# Designing a minibinder for Rho guanine nucleotide exchange factor 9

Our target is Rho guanine nucleotide exchange factor 9.

Target sequence: MRNVTQQINERKRRLENIDKIAQWQASVLDWEGDDILDRSSELIYTGELSWIYQPYGRSQQRVFFLFDHQLVLCKKDLIRRDILYYKGRIDMDRYEVRDAMDGRDDDFNVSVKNAFKLCNKDSEEIHIFLAKKLEEKIRWLRAFHEERKMVQEDEKIGFEISEYQKRQAAMTVRKVTKQKGVNRCTPPSYPPPQDPLSAGQYEVAEDMAQGEVFELSQSKRGQAPFWQNLSRLAPFKK

Starting minibinder: SAEAYRRLVERLARLTKMIARYGPGPAAEFRRVVERNLMGMDVDDIRIILRYVAERLNPEEAEVFKRLLQ

Predicted structure:
């Protein structure tokens, strides 16, 4: 157990990060659902991973942001690499982390390397992730362990973001989002996490040797329905 | 590469503007460019490209673009 001085310093640090998290959330395009700060107070780790969510499916490269209670998934823009699009989240209270062996994975029927899984506690839903290097897989596994430890420590000491702080953060998100809705050409700065593990990782890939994913080709299967669905992908929603 | 995607956006926007201003002559070329470059891309990537093209268009041109994608 940390001494009282360490606990006070840790609470102060986490409270100082609230505005930074709200500003970061506002910088992410196409955000859907609840604000991060409704349930989370800390960014623990971030990095790029390949993600597979169905058997024989293609891997999808995503930038992941692990907060206490939730893992947020983002897609990097093709042209302006500092821009992120929200793609979803995984509730860390409802999933557990499992190591995965290199080789053929029975759940997804693909060969994988440097992989781990998030398995839903209440269903058969599984997500598989592939890191570029073994060292990155290990860092992710440690980060997930740290996330669970932080959640347990917060419950023990009764730490919560106050309703006033949540309301203040929501105002920040909506204020910055209104500005971006008028001018989407200005990329917001990512708030650097206070944790050095997260700084700049998703913006610059140090090594382009991706984690190995053995994919089935799907390009020819989509030709006929491609045109039928193309107008739905444009920003001219019904 | 980002430069290649930018050139694709510029080409699609230019073709759309030409069609909007001068008529449907370039429509076949627009369709060939879409098929050659967007067919086979991940859905999320296609959405990003189309967003960039739309951002370069005025409302009249955007209506032409919408029709060309149908």
């Amino acid at each position: 157990m940390r001494n009282v001085t360490q606990q006070i310093n840790e609470r102060k640090r986490r409270l100082e990060n609230i505005d930074k998290i709200a500003q970061w959330q506002a910088s992410v395009l196409d955000w859907e659902g609840d604000d991060i700060l409704d349930r989370s107070s800390e960014l623990i780790y971030t990095g790029e991973l390949s993600w597979i969510y169905q058997p024989y499916g293609r891997s999808q490269q995503r930038v992941f942001f692990l907060f206490d209670h939730q893992l947020v998934l983002c897609k990097k823009d093709l042209i302006r690499r500092d821009i992120l699009y929200y793609k979803g989240r995984i509730d860390m209270d409802r999933y557990e982390v499992r190591d995965a062996m290199d080789g053929r994975d029975d759940d997804f029927n693909v060969s994988v390397k440097n992989a781990f899984k998030l398995c839903n506690k209440d269903s058969e839903e599984i997500h598989i992730f592939l890191a570029k290097k073994l060292e990155e897989k290990i860092r992710w596994l440690r980060a997930f362990h740290e996330e669970r430890k932080m959640v347990q420590e917060d419950e023990k000491i009764g730490f919560e973001i106050s309703e006033y702080q949540k309301r203040q953060a929501a105002m920040t998100v909506r204020k910055v989002t209104k500005q971006k809705g008028v001018n989407r050409c200005t990329p917001p700065s990512y708030p650097p996490p206070q944790d050095p593990l997260s700084a700049g990782q998703y913006e610059v890939a140090e090594d382009m040797a991706q984690g190995e994913v053995f994919e089935l080709s799907q390009s020819k299967r989509g030709q006929a329905p491609f045109w039928q669905n193309l107008s739905r992908l444009a920003p001219f929603k019904k | 590469s980002a430069e290649a995607y930018r050139r694709l956006v510029e080409r699609l926007a230019r073709l759309t503007k030409m069609i909007a201003r001068y008529g449907p002559g370039p429509a076949a070329e627009f369709r060939r460019v879409v098929e050659r470059n967007l067919m086979g891309m991940d859905v999320d990537d296609i959405r990003i490209i189309l967003r960039y093209v739309a951002e370069r268009l005025n409302p009249e041109e955007a209506e032409v673009f919408k029709r060309l994608l149908q």

Every structure and binding outcome here is a prediction from a computed interface, and none has been measured.

## Contacts at F226, D77 and I79

We begin with M39R, which appears in the model to be neutral for binding. The binder's M39 sits in the loop after helix 2 and rests against the target's F226. Arginine keeps that contact, probably because the carbon stem of its side chain can lie on an aromatic ring much as methionine does. Elsewhere, the binder's A2 slips off the target's I79. The starting design remains our baseline, the best design so far and the one each new variant is built on.

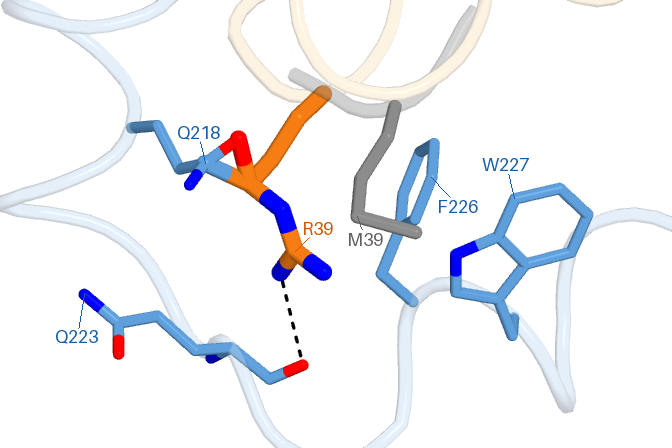
M39R is shown near the target's Q223, F226 and W227, with the old side chain in gray, the new one in orange and target residues in blue. Only one of the repeated predictions is pictured each time, with dashes for its possible hydrogen bonds; some don't hold up in repeat predictions, and the text doesn't count them.

The next variant is A2N/Y52H, and its predicted effect on binding is neutral. In helix 1, alanine 2 touches the target's I79, whereas asparagine forms a hydrogen bond to that residue's backbone. In helix 3, histidine 52 does what tyrosine did: it hydrogen bonds to the target's D77 and lies against D77 and I79. The binder shifts on the target, and its V9 comes into contact with I79. So we gain a hydrogen bond without any clear net benefit, and the baseline stays as it is.

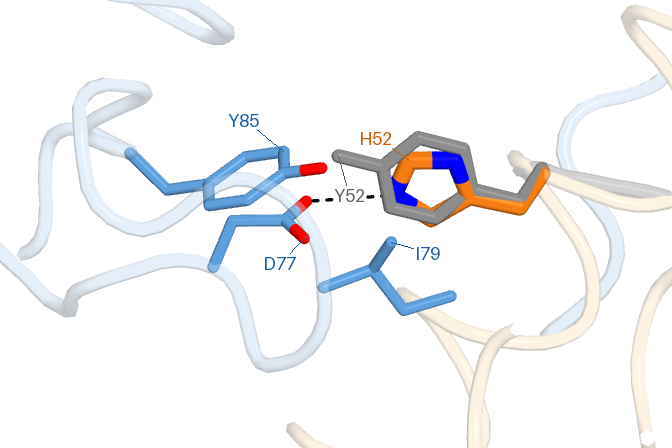
Y52H is shown beside the target's D77, I79 and Y85, with the old binder superposed on the new pose.

When Y52H alone is introduced into the baseline, predicted binding improves. Again, histidine keeps the hydrogen bond to the target's D77 and the contacts with D77 and I79. On helix 1 of the binder, V9 reaches I79 while A2 lets go. The smaller ring may let the binder settle more closely around this target loop, although the contacts at position 52 do not themselves explain the gain. Comparing this with the double mutation suggests that A2N cancels the benefit. We carry Y52H forward.

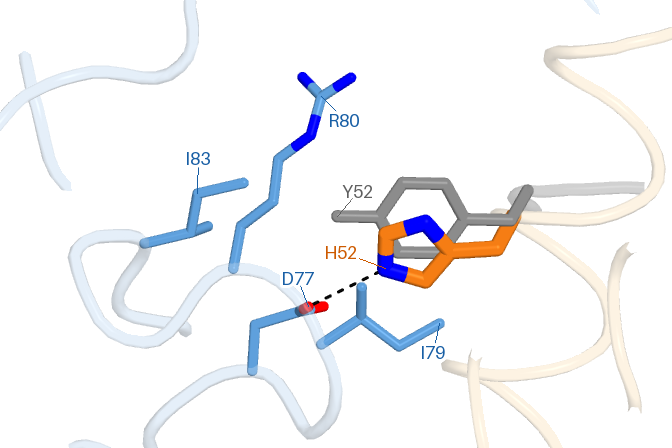
Y52H is shown with the target's D77, I79, R80 and I83.

## Helix 3 and the target's strands

Now take V43L/D44Y, which appears to boost modelled binding. At binder position 43, leucine touches the target's L233, as valine did. The bigger change in chemistry is next door. Aspartate 44 forms salt bridges with the target's R62 and K87. Tyrosine gives those up, hydrogen bonds to the target's D30, and lies against K75, Y85 and K87.

A broad ring can cover lysine stems and a neighboring aromatic residue, which may be worth more than salt bridges that compete with water. A few contacts disappear elsewhere, including that of the binder's R6 with the target's I79. Because the two mutations arrive together, we cannot give either one the credit. Both join the baseline.

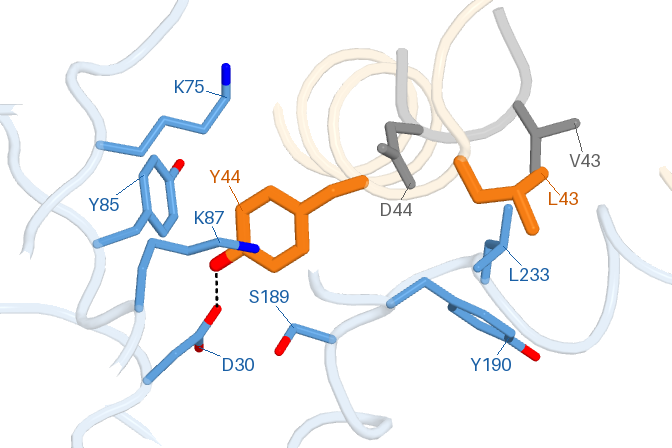
V43L/D44Y is shown among the target's D30, K75, Y85, K87, Y190 and L233.

The predicted effect of I48R on binding is strongly negative. The binder's I48, about one turn farther along helix 3, nestles among the target's K75, L78 and Y85. With arginine there, the model finds no reliable way to seat the binder, so we have no new contacts to read. A likely explanation is that a long, positively charged side chain fits poorly into a largely nonpolar spot that already has a lysine beside it. We keep isoleucine.

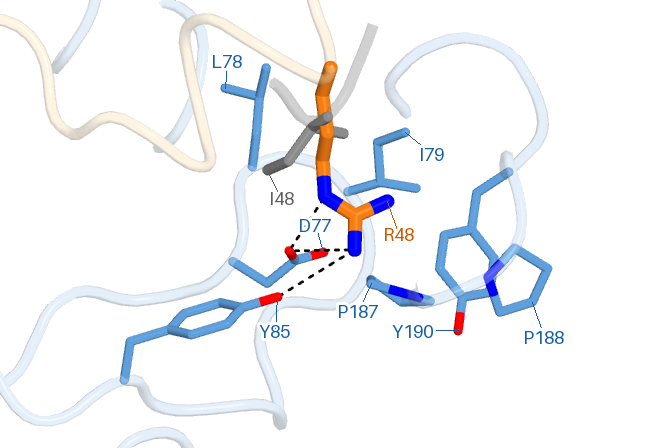
I48R is shown with the target's D77, L78, I79, Y85, P187, P188 and Y190.

## The surface around W227 and L230

When L69Q is introduced into the baseline, binding is predicted to weaken. Leucine 69, in the binder's helix 4, presses against the target's L230, and glutamine only grazes it. The binder also moves. Its R31 and E35 lose contact with the target's W227, including the hydrogen bond from E35, while its V34 picks up L230 and its R6 regains I79. It seems that a polar amide is a poor partner for L230, and that loosening this contact disturbs helix 2 as well. L69 stays.

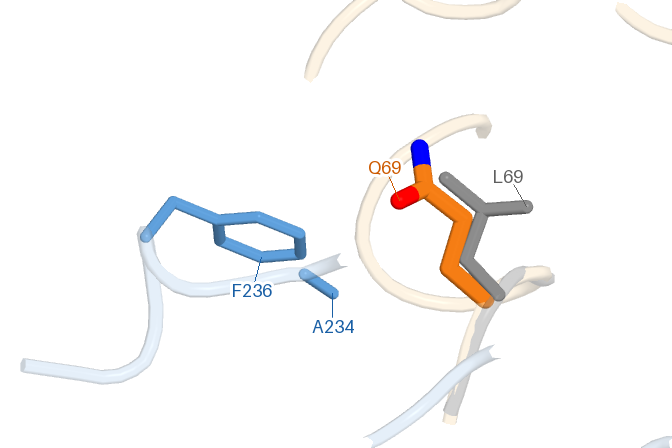
L69Q is shown near the target's A234 and F236, with the old binder superposed on the new pose.

V34S appears to compromise predicted binding severely. Valine 34, on the binder's helix 2, sits against two aromatic residues of the target, F226 and W227. The serine variant has no trustworthy bound arrangement. Serine is smaller and polar, so it presumably leaves those rings poorly covered and puts a hydroxyl where nonpolar surface is needed. We retain valine.

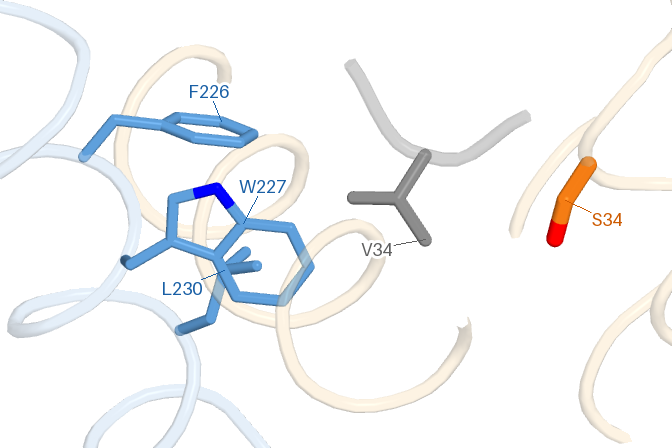
V34S is shown with the target's F226, W227 and L230, with the variant superposed on the earlier design's pose.

For R31A, the computed effect on binding is negative. The binder's R31 is also on helix 2 and lies against the target's W227. Alanine still touches that tryptophan, so the contact partner alone does not account for the loss. However, arginine can cover much more of an indole ring than a methyl group can, and its positive charge can interact favorably with the ring face. Either could matter here, and R31 stays.

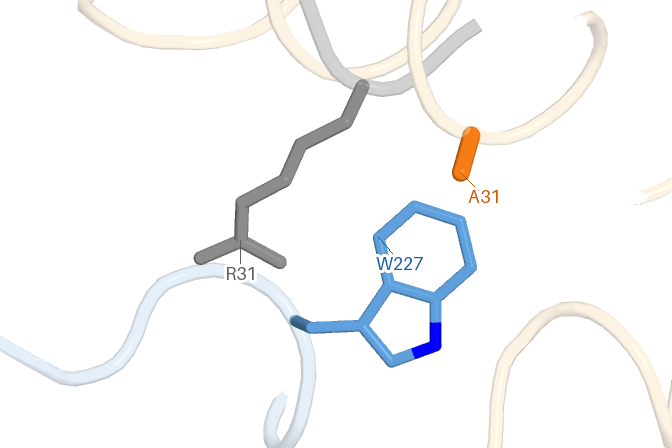
R31A is shown next to the target's W227.

With Y5I/L50M introduced into the baseline, modelled binding is weakened. In the binder's helix 1, isoleucine 5 touches the same target residues as tyrosine did, L78 and I79. In helix 3, leucine 50 contacts the target's L230 and L233, while methionine keeps L230 and trades L233 for P235. The binder shifts, and its R6 meets I79. Both replacements are hydrophobic, which suggests that shape matters too, but we cannot tell which mutation is responsible. Neither is carried forward.

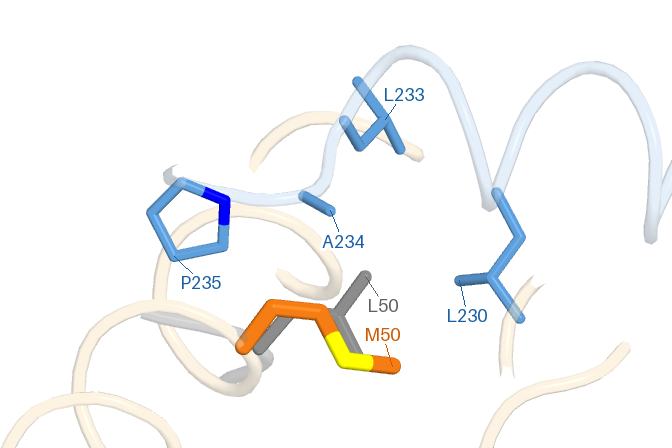
L50M is shown with the target's L230, L233, A234 and P235.

Back on helix 4, L69V appears to be neutral for predicted binding. Valine keeps leucine's contact with the target's L230 and also touches F236. Set this beside glutamine at the same position, and the reasonable inference is that nonpolar character matters more here than exact length. With no clear gain, the baseline keeps leucine.

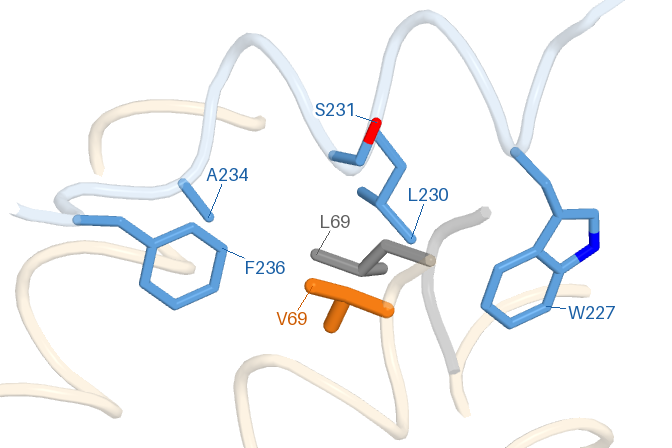
L69V is shown among the target's W227, L230, S231, A234 and F236.

The expected effect of E63R on binding is neutral. This mutation reverses a charge on the binder's helix 4, but neither glutamate nor arginine makes a lasting contact with the target, which probably explains the indifference. Far from the mutation, the binder's R6 touches the target's I79 again. We leave E63 in place.

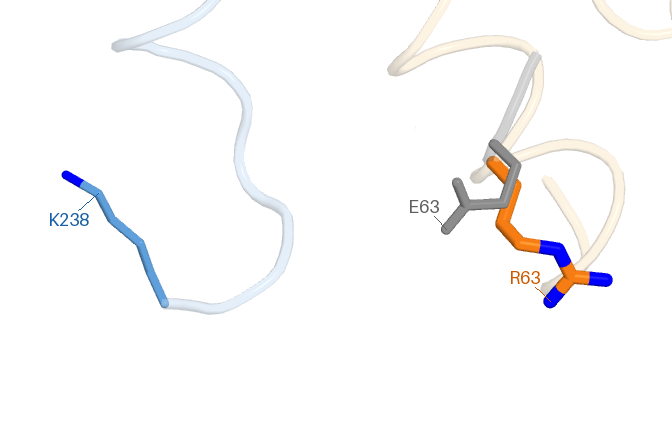
E63R is shown with the target's K238.

## Around L78, I79 and Y85

When Y5E is introduced into the baseline, predicted binding is greatly weakened. The binder's Y5 covers the target's L78 and I79, two hydrophobic residues in a loop. With glutamate, the model cannot place the binder with any certainty. Burying a carboxylate against these side chains would strip away its water and offer little in return, which is a plausible cause. The earlier variant containing isoleucine here at least kept both contacts. Tyrosine stays.

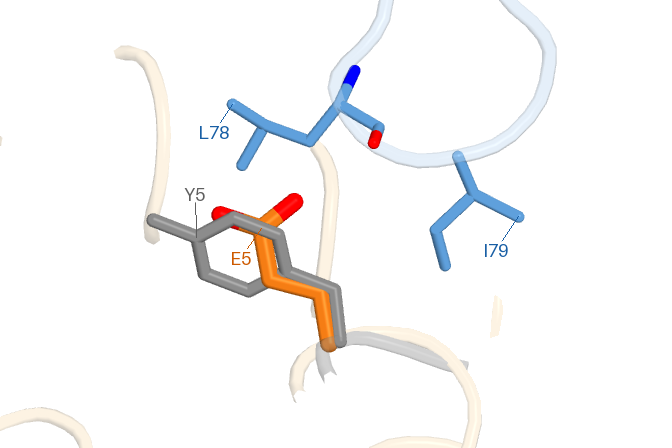
Y5E is shown beside the target's L78 and I79, with the variant superposed on the earlier design's pose.

R47Y appears to boost computed binding. Arginine 47, on the binder's helix 3, touches only the target's L233. Tyrosine keeps that contact, extends to Y85, P187 and P188, and both touches and hydrogen bonds to D30. Notice how well the chemistry matches: aromatic rings sit comfortably against prolines and other rings, and a hydroxyl can donate a hydrogen bond to aspartate. The gain probably comes from one side chain engaging several parts of the target at once. R47Y enters the baseline.

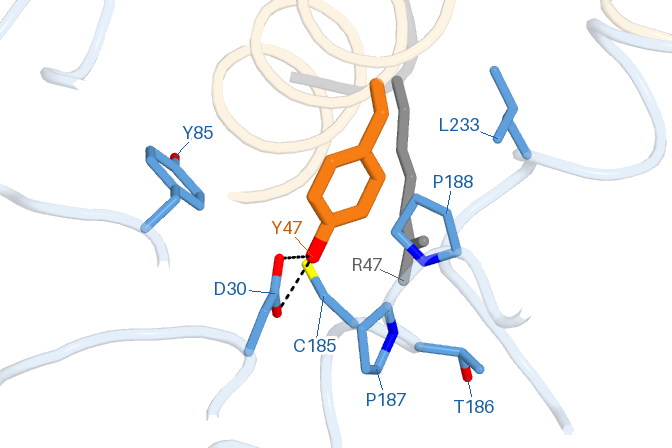
R47Y is shown among the target's D30, Y85, P187, P188 and L233.

For V9P, the modelled effect on binding is strongly negative. Proline still touches the target's I79, as valine did, but the binder's A2 and Y5 both lose that residue, and its Y47 no longer rests against the target's D30. Helix 3 picks up contacts with the target's D77, Y85 and P235, evidently without making up the difference. Proline lacks the backbone NH that a helix needs for hydrogen bonding, so it probably distorts helix 1 and displaces its neighbors. We keep V9.

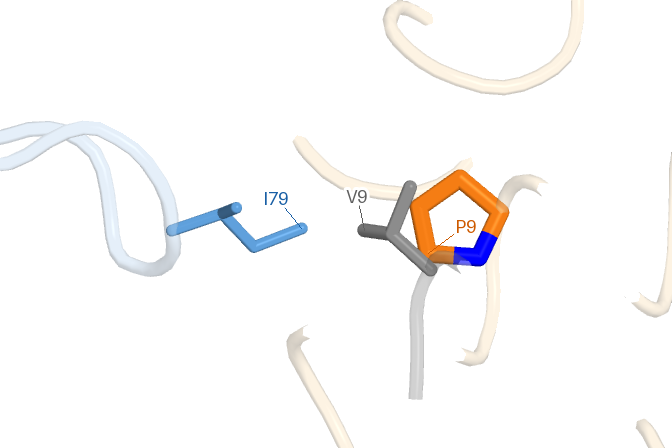
V9P is shown next to the target's I79.

When I49T is introduced into the baseline, binding is predicted to weaken sharply. The binder's I49, in helix 3, lies against the target's L78, and the threonine variant yields no dependable complex. Threonine is branched like isoleucine, but it is shorter and carries a hydroxyl. It likely leaves L78 less well covered, and may also unsettle the binder's own packing. Isoleucine stays.

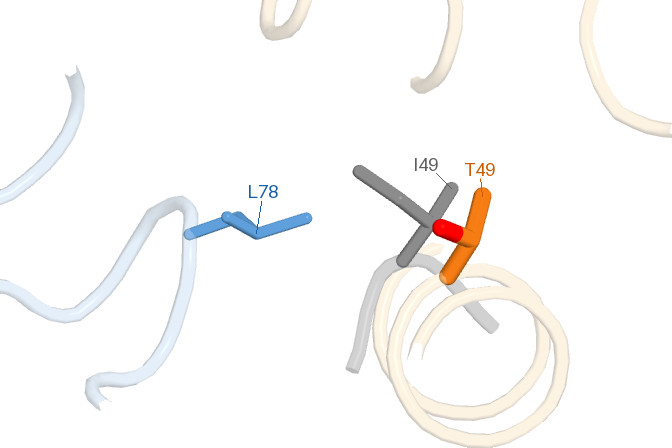
I49T is shown next to the target's L78.

## The complex as a whole

The best design is V43L/D44Y/R47Y/Y52H, with all its mutations on helix 3. It is predicted to bind far better than the starting design, and its interface is modelled with confidence.

Final sequence: SAEAYRRLVERLARLTKMIARYGPGPAAEFRRVVERNLMGMDLYDIYIILRHVAERLNPEEAEVFKRLLQ

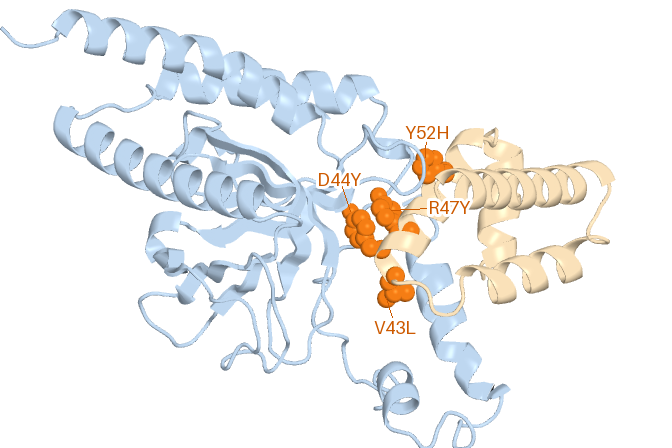
The whole final complex is shown with the target in pale blue, the binder in pale orange and the side chains that differ from the start as orange spheres.

So what does this target want? The predictions favor a binder whose helix 3 carries the center of the interface. Tyrosine at 47 covers the target's Y85, P187, P188 and L233 and hydrogen bonds to D30. Tyrosine at 44 also bonds to D30, although it is tested only together with L43. Isoleucines at 48 and 49 meet the target's L78, and histidine is preferred to tyrosine at 52, beside D77.

On either side, the predictions favor nonpolar coverage. The binder's Y5 and V9, on an intact helix 1, cover the target's L78–I79 loop. Its V34 meets the target's F226 and W227, and the long R31 does better than alanine against W227. Leucine or valine at binder position 69 suits the target's L230. Binder positions 39 and 63 both tolerate arginine.

The changes to avoid, on these predictions, are charge at binder positions 5 and 48, polar replacements at 34, 49 and 69, and proline within helix 1.